Interviewer: The target is a peptidylprolyl isomerase from Dickeya: MANTAAALHILVDTEQQATDILAQLEKGADFQQLAKKHSTCPSKRNGGDLGEFRKGDMVPDFDKAVFSCELLKPFGPVKTQFGYHIIKVLYRN

The starting antibody Fv is: VH: EVQLVESGGGLVQPGGSLKLSCAASGFDFGYVFINWVRQAPGKGLEWVARIRTKWDFYDTYYADSVKDRFTISRDDSKNTAYLQMNNLKTEDTAVYYCARTYVLNPGAFEYWGQGTLVTVSS VL: QTVVTQEPSLTVSPGGTVTLTCGSSTGAVTDGNFANWVQQKPGQAPRGLIGSTNSRFSGTPARFSGSLLGGKAALTLSGVQPEDEAEYYCLLKHGDLMVFGGGTKLTVL

A model of the two together, with the target as the first chain:
């Protein structure tokens, strides 16, 4: 039962943008470079890095994905009030 | 355990200055926004200021009631945020609380410190 | 100059159900306002109950629920306990600013 996680993310405005980025990730593109290039979140300046956070710290749909998805595998699109996310969970504790 | 500890409150005359501190522990301080909220005696809560992260160039935001008199700042190497209060008025008398929020949940005020009292009186 | 409006006071019997509301002078409250509910008992620091409209924080009793109702944020208490007697503040995000409501004093009689 993990209480904390560390994750990278890429935030985009449309589902199609997220789907296109996921396809590039499946072909081996670098997650952090895609975050710097495409993300609308300020975390893009650190490769999409959100640091370590506790369960419940982020909005509900983001939180649910982070604490259920496969580690180290890009996951998405995840819809929130911010747009569409692609998430890569680095670890959970 | 998430902790926020405010300090620096005291008695000051109108027109004076104080600097408050918010010492944080139990989370990655550099990845959170810090907010100041105050409560005048017998009154409700009033949001005062917010400072964002390094990745937003530490952008700051203020309530109209304190704009141009108060300055929020932070030192990530010390896990500490500050509120510099200048040209204090009697209506600034309040308990001052700090609270943290995240970029992907900017309105989530879960953890509160115990507060520090500022009294502005002649 | 956004004003966030709450009922000044409400009364409920133990075991009863009460709904507190939180309206904004700028229009209907949505998920984009990140409605937050804070409880404060006399002589104590505030305590967060719910964020992001309906997400209970750790330690918030299940009898507290949040929703959007008729263009306002709403906090519903079902099966109210005597210890729920407190002041309840809502907090809404409006652009880069946060605005508290005036608070609702809940009396349990």
């Amino acid at each position: 039962m993990a209480n904390t996680a560390a994750a990278l993310h890429i935030l985009v405005d449309t589902e199609q943008q997220a789907t296109d980025i996921l396809a590039q990730l499946e072909k081996g593109a670098d997650f952090q470079q895609l975050a710097k290039k495409h993300s609308t979140c300020p975390s893009k300046r650190n490769g999409g890095d959100l640091g370590e956070f506790r369960k419940g710290d982020m909005v509900p749909d983001f939180d649910k994905a982070v604490f259920s998805c496969e580690l180290l595998k890009p996951f998405g699109p995840v819809k929130t009030q911010f747009g569409y996310h692609i998430i890569k969970v680095l670890y959970r504790n | 355990e998430v902790q926020l500890v405010e300090s620096g409150g005291g008695l000051v005359q109108p027109g004076g200055s104080l600097k408050l501190s918010c010492a944080a522990s139990g989370f990655d301080f550099g990845y959170v926004f810090i907010n100041w909220v105050r409560q005048a005696p017998g009154k409700g809560l009033e949001w005062v200021a917010r400072i964002r992260t390094k990745w937003d160039f530490y952008d700051t935001y203020y309530a109209d009631s304190v704009k141009d008199r108060f300055t929020i700042s932070r030192d990530d190497s010390k896990n500490t945020a500050y509120l510099q209060m200048n040209n204090l008025k009697t209506e600034d008398t309040a308990v001052y609380y700090c609270a943290r929020t995240y970029v992907l949940n900017p309105g989530a005020f879960e953890y509160w410190g115990q507060g520090t009292l500022v009294t502005v009186s002649s | 100059q956004t004003v966030v409006t709450q009922e000044p006071s409400l009364t409920v019997s133990p075991g009863g159900t009460v709904t507190l509301t939180c309206g904004s002078s700028t229009g209907a409250v949505t998920d984009g306002n990140f409605a937050n509910w804070v409880q404060q008992k006399p002589g104590q620091a505030p305590r967060g109950l719910i964020g992001s409209t309906n997400s209970r924080f750790s330690g918030t009793p299940a009898r507290f629920s949040g929703s959007l109702l008729g263009g306002k944020a709403a906090l519903t208490l079902s099966g109210v306990q005597p210890e729920d007697e407190a002041e309840y503040y809502c907090l809404l995000k409006h652009g880069d600013l946060m605005v508290f409501g005036g608070g609702t004093k809940l009396t349990v009689l």

All structures and binding outcomes here are computed predictions, not laboratory measurements.

With each chain numbered sequentially, what do heavy-chain D to E at position 28 and L to Q at position 104 do?

Designer: Predicted binding is much weaker. In the starting design, our template, D28 hydrogen-bonds to the backbone of target E52. L104, in CDR-H3, sits among target H9, L50, M58, F62, F82 and H85, and bonds backbone to backbone with V59. The mutant cannot be placed reliably. Polar glutamine probably suits that largely hydrophobic pocket poorly, though either mutation could contribute.

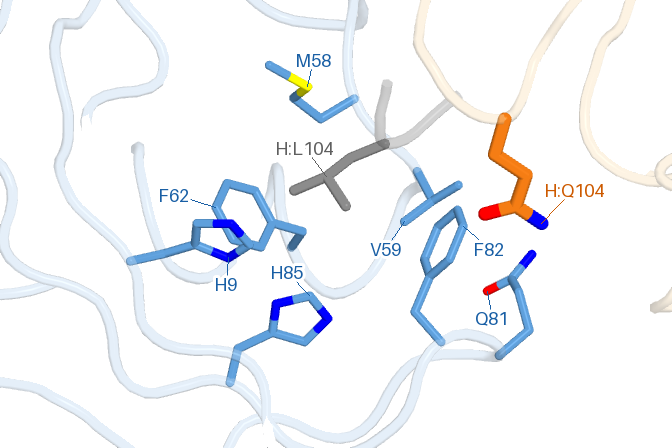
Heavy-chain L to Q at position 104, overlaid on the template's pose, with the old side chain gray, the new one orange and target residues including H9, F62 and F82 blue. Dashes in these pictures mark polar contacts in a single prediction; the text goes by what most predictions agree on, which may be fewer bonds.

Interviewer: What about heavy-chain Y to V at position 102 and L to K at position 104?

Designer: The modelled interface deteriorates sharply, leaving no dependable pose. Template Y102 lies against target F53, D57 and M58 and hydrogen-bonds to D57. Valine would offer less surface, while lysine would bring a charge into leucine's pocket.

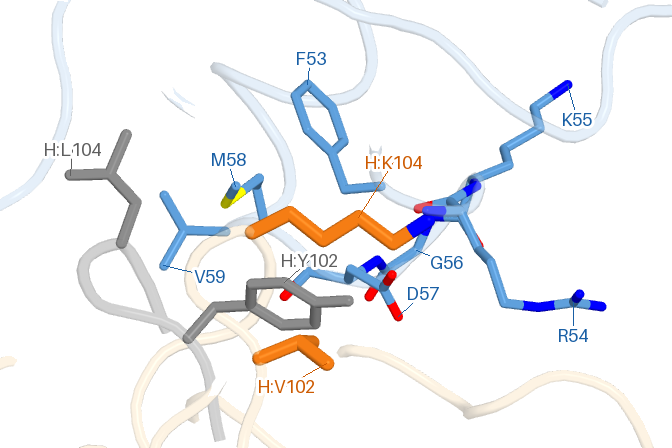
Heavy-chain Y to V at position 102 and L to K at position 104, overlaid on the template's pose near target F53, D57 and M58.

Interviewer: And heavy-chain Y to F at position 102 with light-chain S to N at position 55?

Designer: This pair is expected to enhance affinity, and the mutant becomes the template. F102 still rests on target D57 and M58, without the hydrogen bond or the F53 contact. In CDR-L2, N55 packs against target P60, which serine only grazes, and heavy-chain Y111 gains a hydrogen bond to target R54. The tyrosine hydroxyl appears dispensable, but neither mutation can take sole credit.

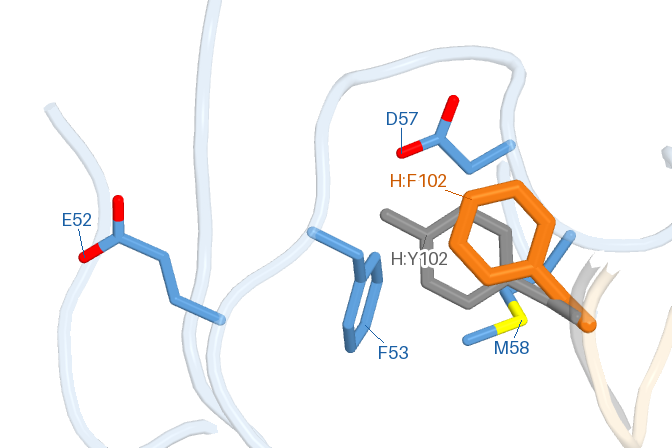
Heavy-chain Y to F at position 102, beside target F53, D57 and M58.

Interviewer: How do heavy-chain W to T at position 55 and Y to S at position 111 fare?

Designer: The mutant is far inferior by the score. W55, in CDR-H2, lies against target R45 and N46; threonine instead meets D49, L50 and G51 in a shifted pose. S111 loses the bond to target R54, and heavy-chain Y31 trades target D49 for E52. The two aromatic residues may help hold the binder's orientation.

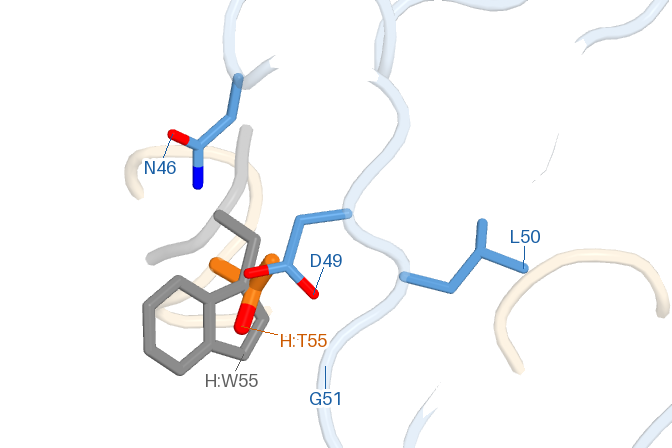
Heavy-chain W to T at position 55 near target N46, D49 and L50, with the template overlaid on the new pose.

Interviewer: Suppose the heavy chain takes F to S at position 57 and N to Y at position 105?

Designer: That is expected to reduce affinity greatly, and no reliable pose emerges. Template F57 leans on target R45, while N105 hydrogen-bonds to the backbone of target D57 and contacts M58 and V59. Tyrosine may be too bulky to reproduce that close polar fit.

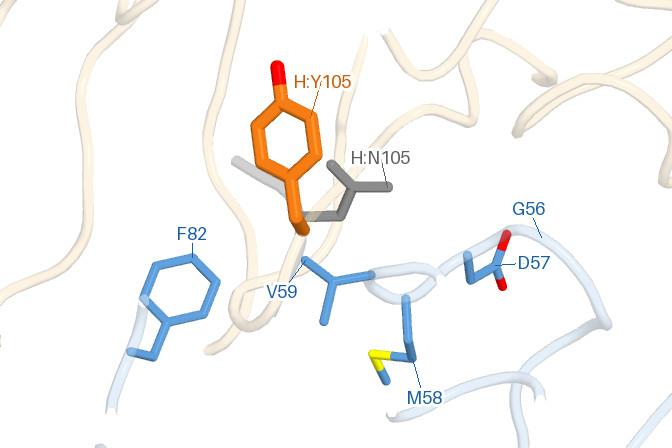
Heavy-chain N to Y at position 105, beside target D57, M58 and V59.

Interviewer: What happens with heavy-chain L to F at position 104 and light-chain S to T at position 52?

Designer: Predicted binding is far weaker, with the binder's placement uncertain. S52 only brushes target V59 and P60, whereas L104 fills the pocket. I suspect that shape matters there as well as hydrophobicity, and that a rigid ring fits less well than leucine.

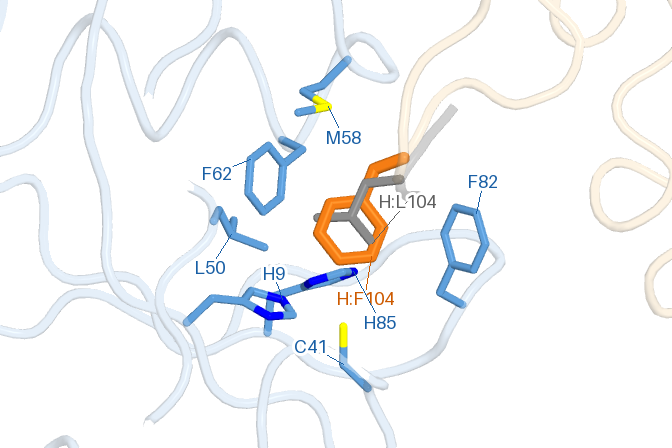
Heavy-chain L to F at position 104, among target H9, L50, F62 and F82.

Interviewer: And heavy-chain D to P at position 28 with light-chain S to D at position 52?

Designer: The modelled interface deteriorates markedly. P28 touches target R54 in place of aspartate's bond to the E52 backbone. D52 gains a hydrogen bond to target Q81, but the pose moves and heavy-chain Y31 leaves target D49 and L50 for E52 and F53. One new bond apparently cannot offset that rearrangement.

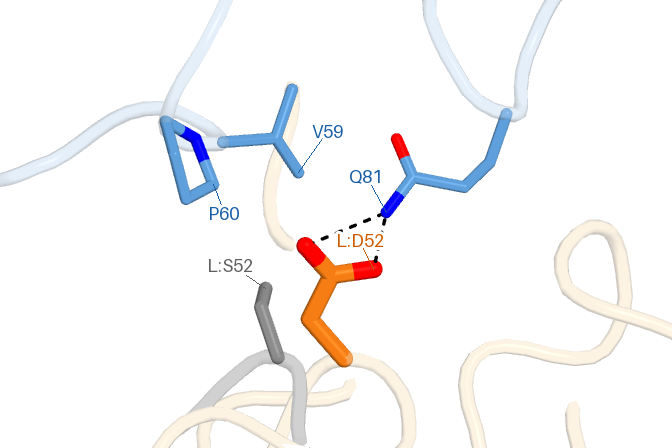
Light-chain S to D at position 52, near target V59, P60 and Q81.

Interviewer: What of heavy-chain Y to S at position 31 and light-chain F to N at position 34?

Designer: By the score, this mutant is greatly inferior, and its pose is unresolved. Y31 covers target D49, L50 and G51 and hydrogen-bonds to D49; F34 covers target V59, Q81 and F82. Small polar replacements probably leave both patches poorly packed.

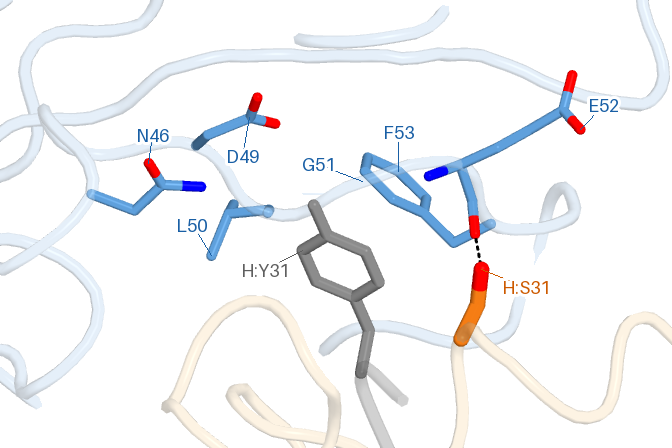
Heavy-chain Y to S at position 31, beside target D49, L50 and G51.

Interviewer: How about heavy-chain R to E at position 100 and V to S at position 103?

Designer: They are expected to reduce affinity substantially, with no convincing pose. R100 forms a salt bridge with target D57, so glutamate would likely turn attraction into repulsion. Serine also removes valine's nonpolar surface beside target C41.

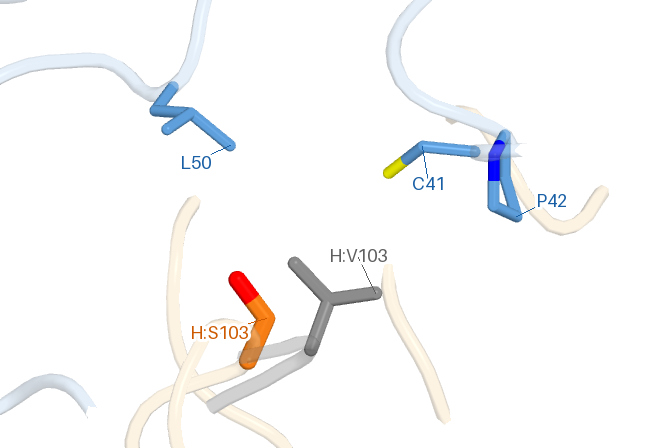
Heavy-chain V to S at position 103, overlaid on the template's pose near target C41, P42 and L50.

Interviewer: What follows from heavy-chain D to S at position 28 and light-chain F to I at position 34?

Designer: Much weaker predicted binding. S28 loses the bond to the target E52 backbone and scarcely reaches R54. I34 keeps target Q81 and F82 but loses V59, and the bond from heavy-chain Y111 to target R54 disappears. Several small losses may add up.

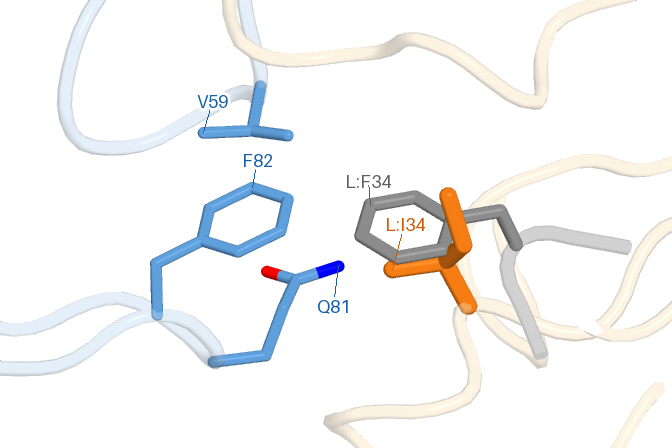
Light-chain F to I at position 34, beside target V59, Q81 and F82.

Interviewer: And heavy-chain F to G at position 57 with N to G at position 105?

Designer: The modelled interface deteriorates severely, and no pose is trustworthy. Glycine has no side chain to replace F57 against target R45, or N105 along target D57, M58 and V59. It may also loosen the loops.

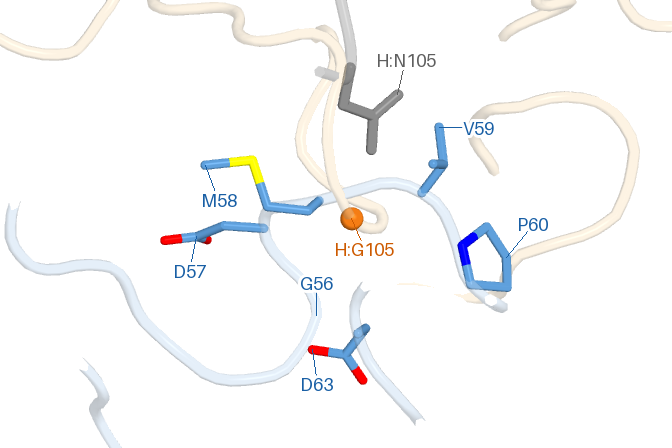
Heavy-chain N to G at position 105, overlaid on the template's pose near target D57, M58 and V59.

Interviewer: What do heavy-chain W to V at position 55 and D to W at position 56 give?

Designer: A mutant far inferior by the score, without a settled pose. In the template, W55 contacts target R45 and N46, its backbone bonding to R45, and D56 meets target P42. A tryptophan one position along apparently cannot substitute, and might crowd P42.

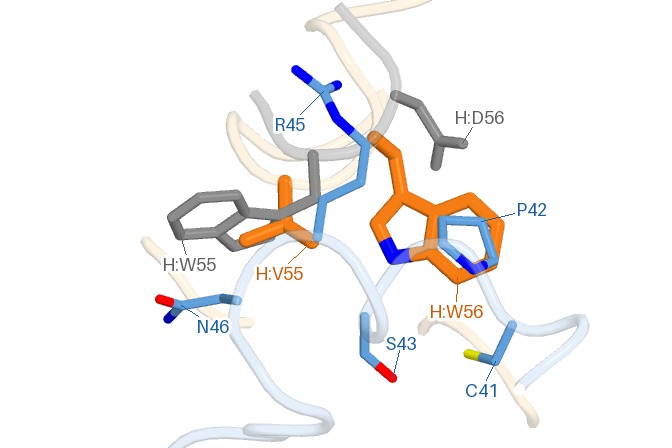
Heavy-chain W to V at position 55 and D to W at position 56, overlaid on the template's pose near target P42, R45 and N46.

Interviewer: How about heavy-chain F to G at position 57 with V to E at position 103?

Designer: Predicted binding is stronger, and this becomes the template. G57 hardly reaches target R45, while E103 keeps valine's contact with target C41 and adds P42. Heavy-chain L104 loses its contact with target M58, so the contacts do not fully explain the gain. Since F57 can go here, the earlier setbacks involving it more likely stem from replacing heavy-chain N105.

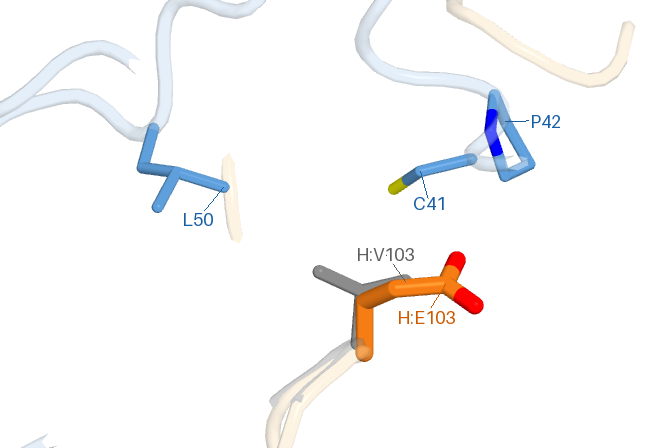
Heavy-chain V to E at position 103, beside target C41, P42 and L50.

Interviewer: What about heavy-chain R to E at position 52 and E to Q at position 110?

Designer: The modelled interface improves, and both mutations join the template. R52 only skims target P42, and its replacement makes no lasting contact. E110 sits near the like-charged target D57, so neutral glutamine plausibly relieves repulsion. Elsewhere, light-chain S52 gains packing with target V59 and a hydrogen bond to Q81, and light-chain N55 bonds to the target M58 backbone, although heavy-chain E103 loses target C41. The two mutations' shares cannot be separated.

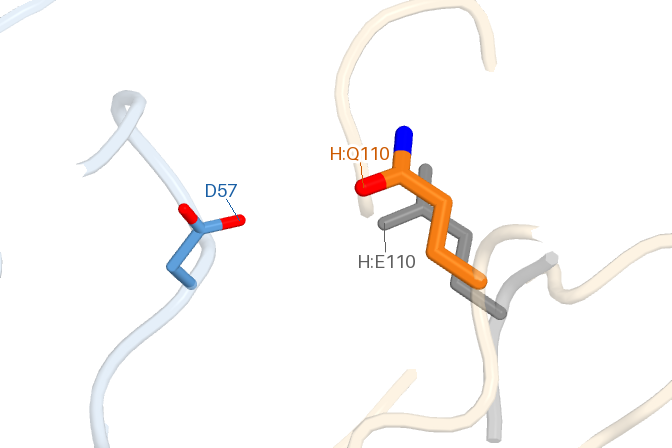
Heavy-chain E to Q at position 110, near target D57.

Interviewer: And light-chain F to R at position 34 with N to D at position 55?

Designer: These are expected to reduce affinity steeply, and the pose becomes uncertain. N55 rests on target P60 and hydrogen-bonds to the backbone at G56 and M58; aspartate lacks its amide donor. Arginine would put a charge where F34 meets target V59 and F82. Either could be costly.

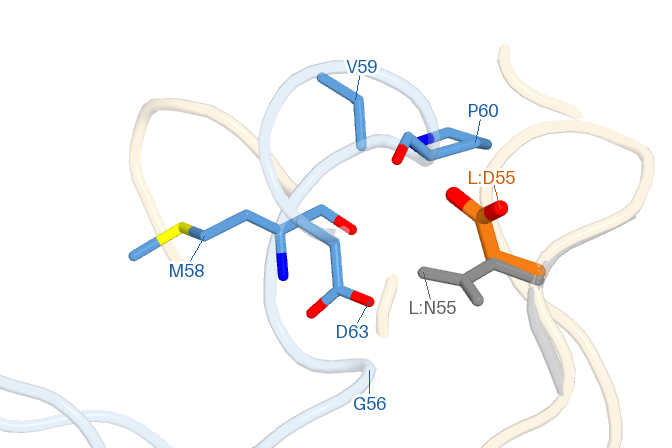
Light-chain N to D at position 55, overlaid on the template's pose near target G56, M58 and P60.

Interviewer: What happens with heavy-chain L to E at position 104 and light-chain F to R at position 34?

Designer: Predicted binding is far weaker, with no credible pose, so the template stays. Both L104 and F34 touch target F82 and its hydrophobic neighbours. Burying charges there would probably cost more in lost hydration than new contacts could repay.

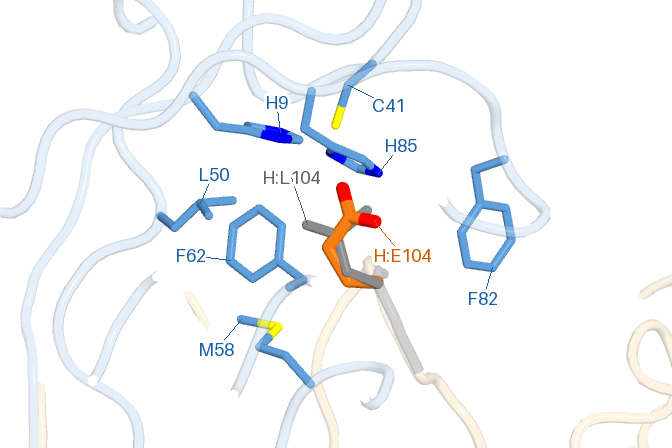
Heavy-chain L to E at position 104, among target H9, L50, F62 and F82.

Interviewer: Which design is best overall?

Designer: The current template, which is far superior to the start by the score. It carries heavy-chain E52, G57, F102, E103 and Q110 with light-chain N55, and its interface is predicted with confidence.

Its sequence is: VH: EVQLVESGGGLVQPGGSLKLSCAASGFDFGYVFINWVRQAPGKGLEWVARIETKWDGYDTYYADSVKDRFTISRDDSKNTAYLQMNNLKTEDTAVYYCARTFELNPGAFQYWGQGTLVTVSS VL: QTVVTQEPSLTVSPGGTVTLTCGSSTGAVTDGNFANWVQQKPGQAPRGLIGSTNNRFSGTPARFSGSLLGGKAALTLSGVQPEDEAEYYCLLKHGDLMVFGGGTKLTVL

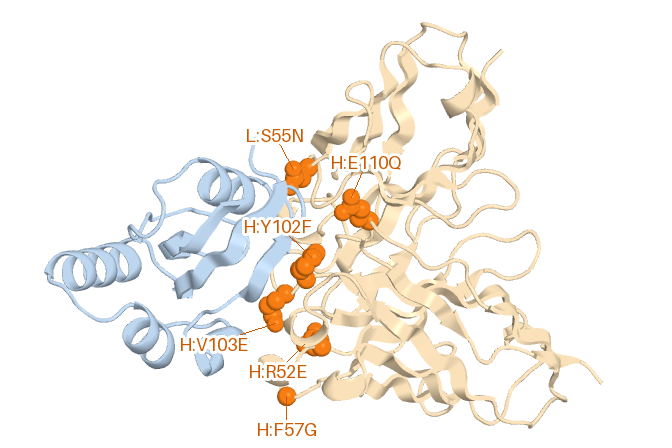
The whole final complex, with the target pale blue, the binder pale orange and side chains that differ from the start as orange spheres.

Interviewer: What does this target want from a binder?

Designer: The predictions favor leucine at heavy-chain position 104, in the pocket lined by target H9, L50, F62, F82 and H85. Around target D57, they favor heavy-chain R100 for a salt bridge, a ring at 102 for packing, N105 for a backbone hydrogen bond and a neutral residue at 110.

On one flank, they favor heavy-chain D28 bonding to the target E52 backbone, aromatic heavy-chain Y31 over target D49 to G51, and heavy-chain W55 against target P42, R45 and N46. On the other, they favor light-chain F34 against target V59, Q81 and F82, and an amide at light-chain 55 beside target P60. Heavy-chain positions 52, 57 and 103 have room for change.

They disfavor polar, charged or bulkier residues in the leucine pocket, negative charge near target D57, and loss of those flanking aromatics. Because the mutations come in pairs, each preference for a single position remains an inference.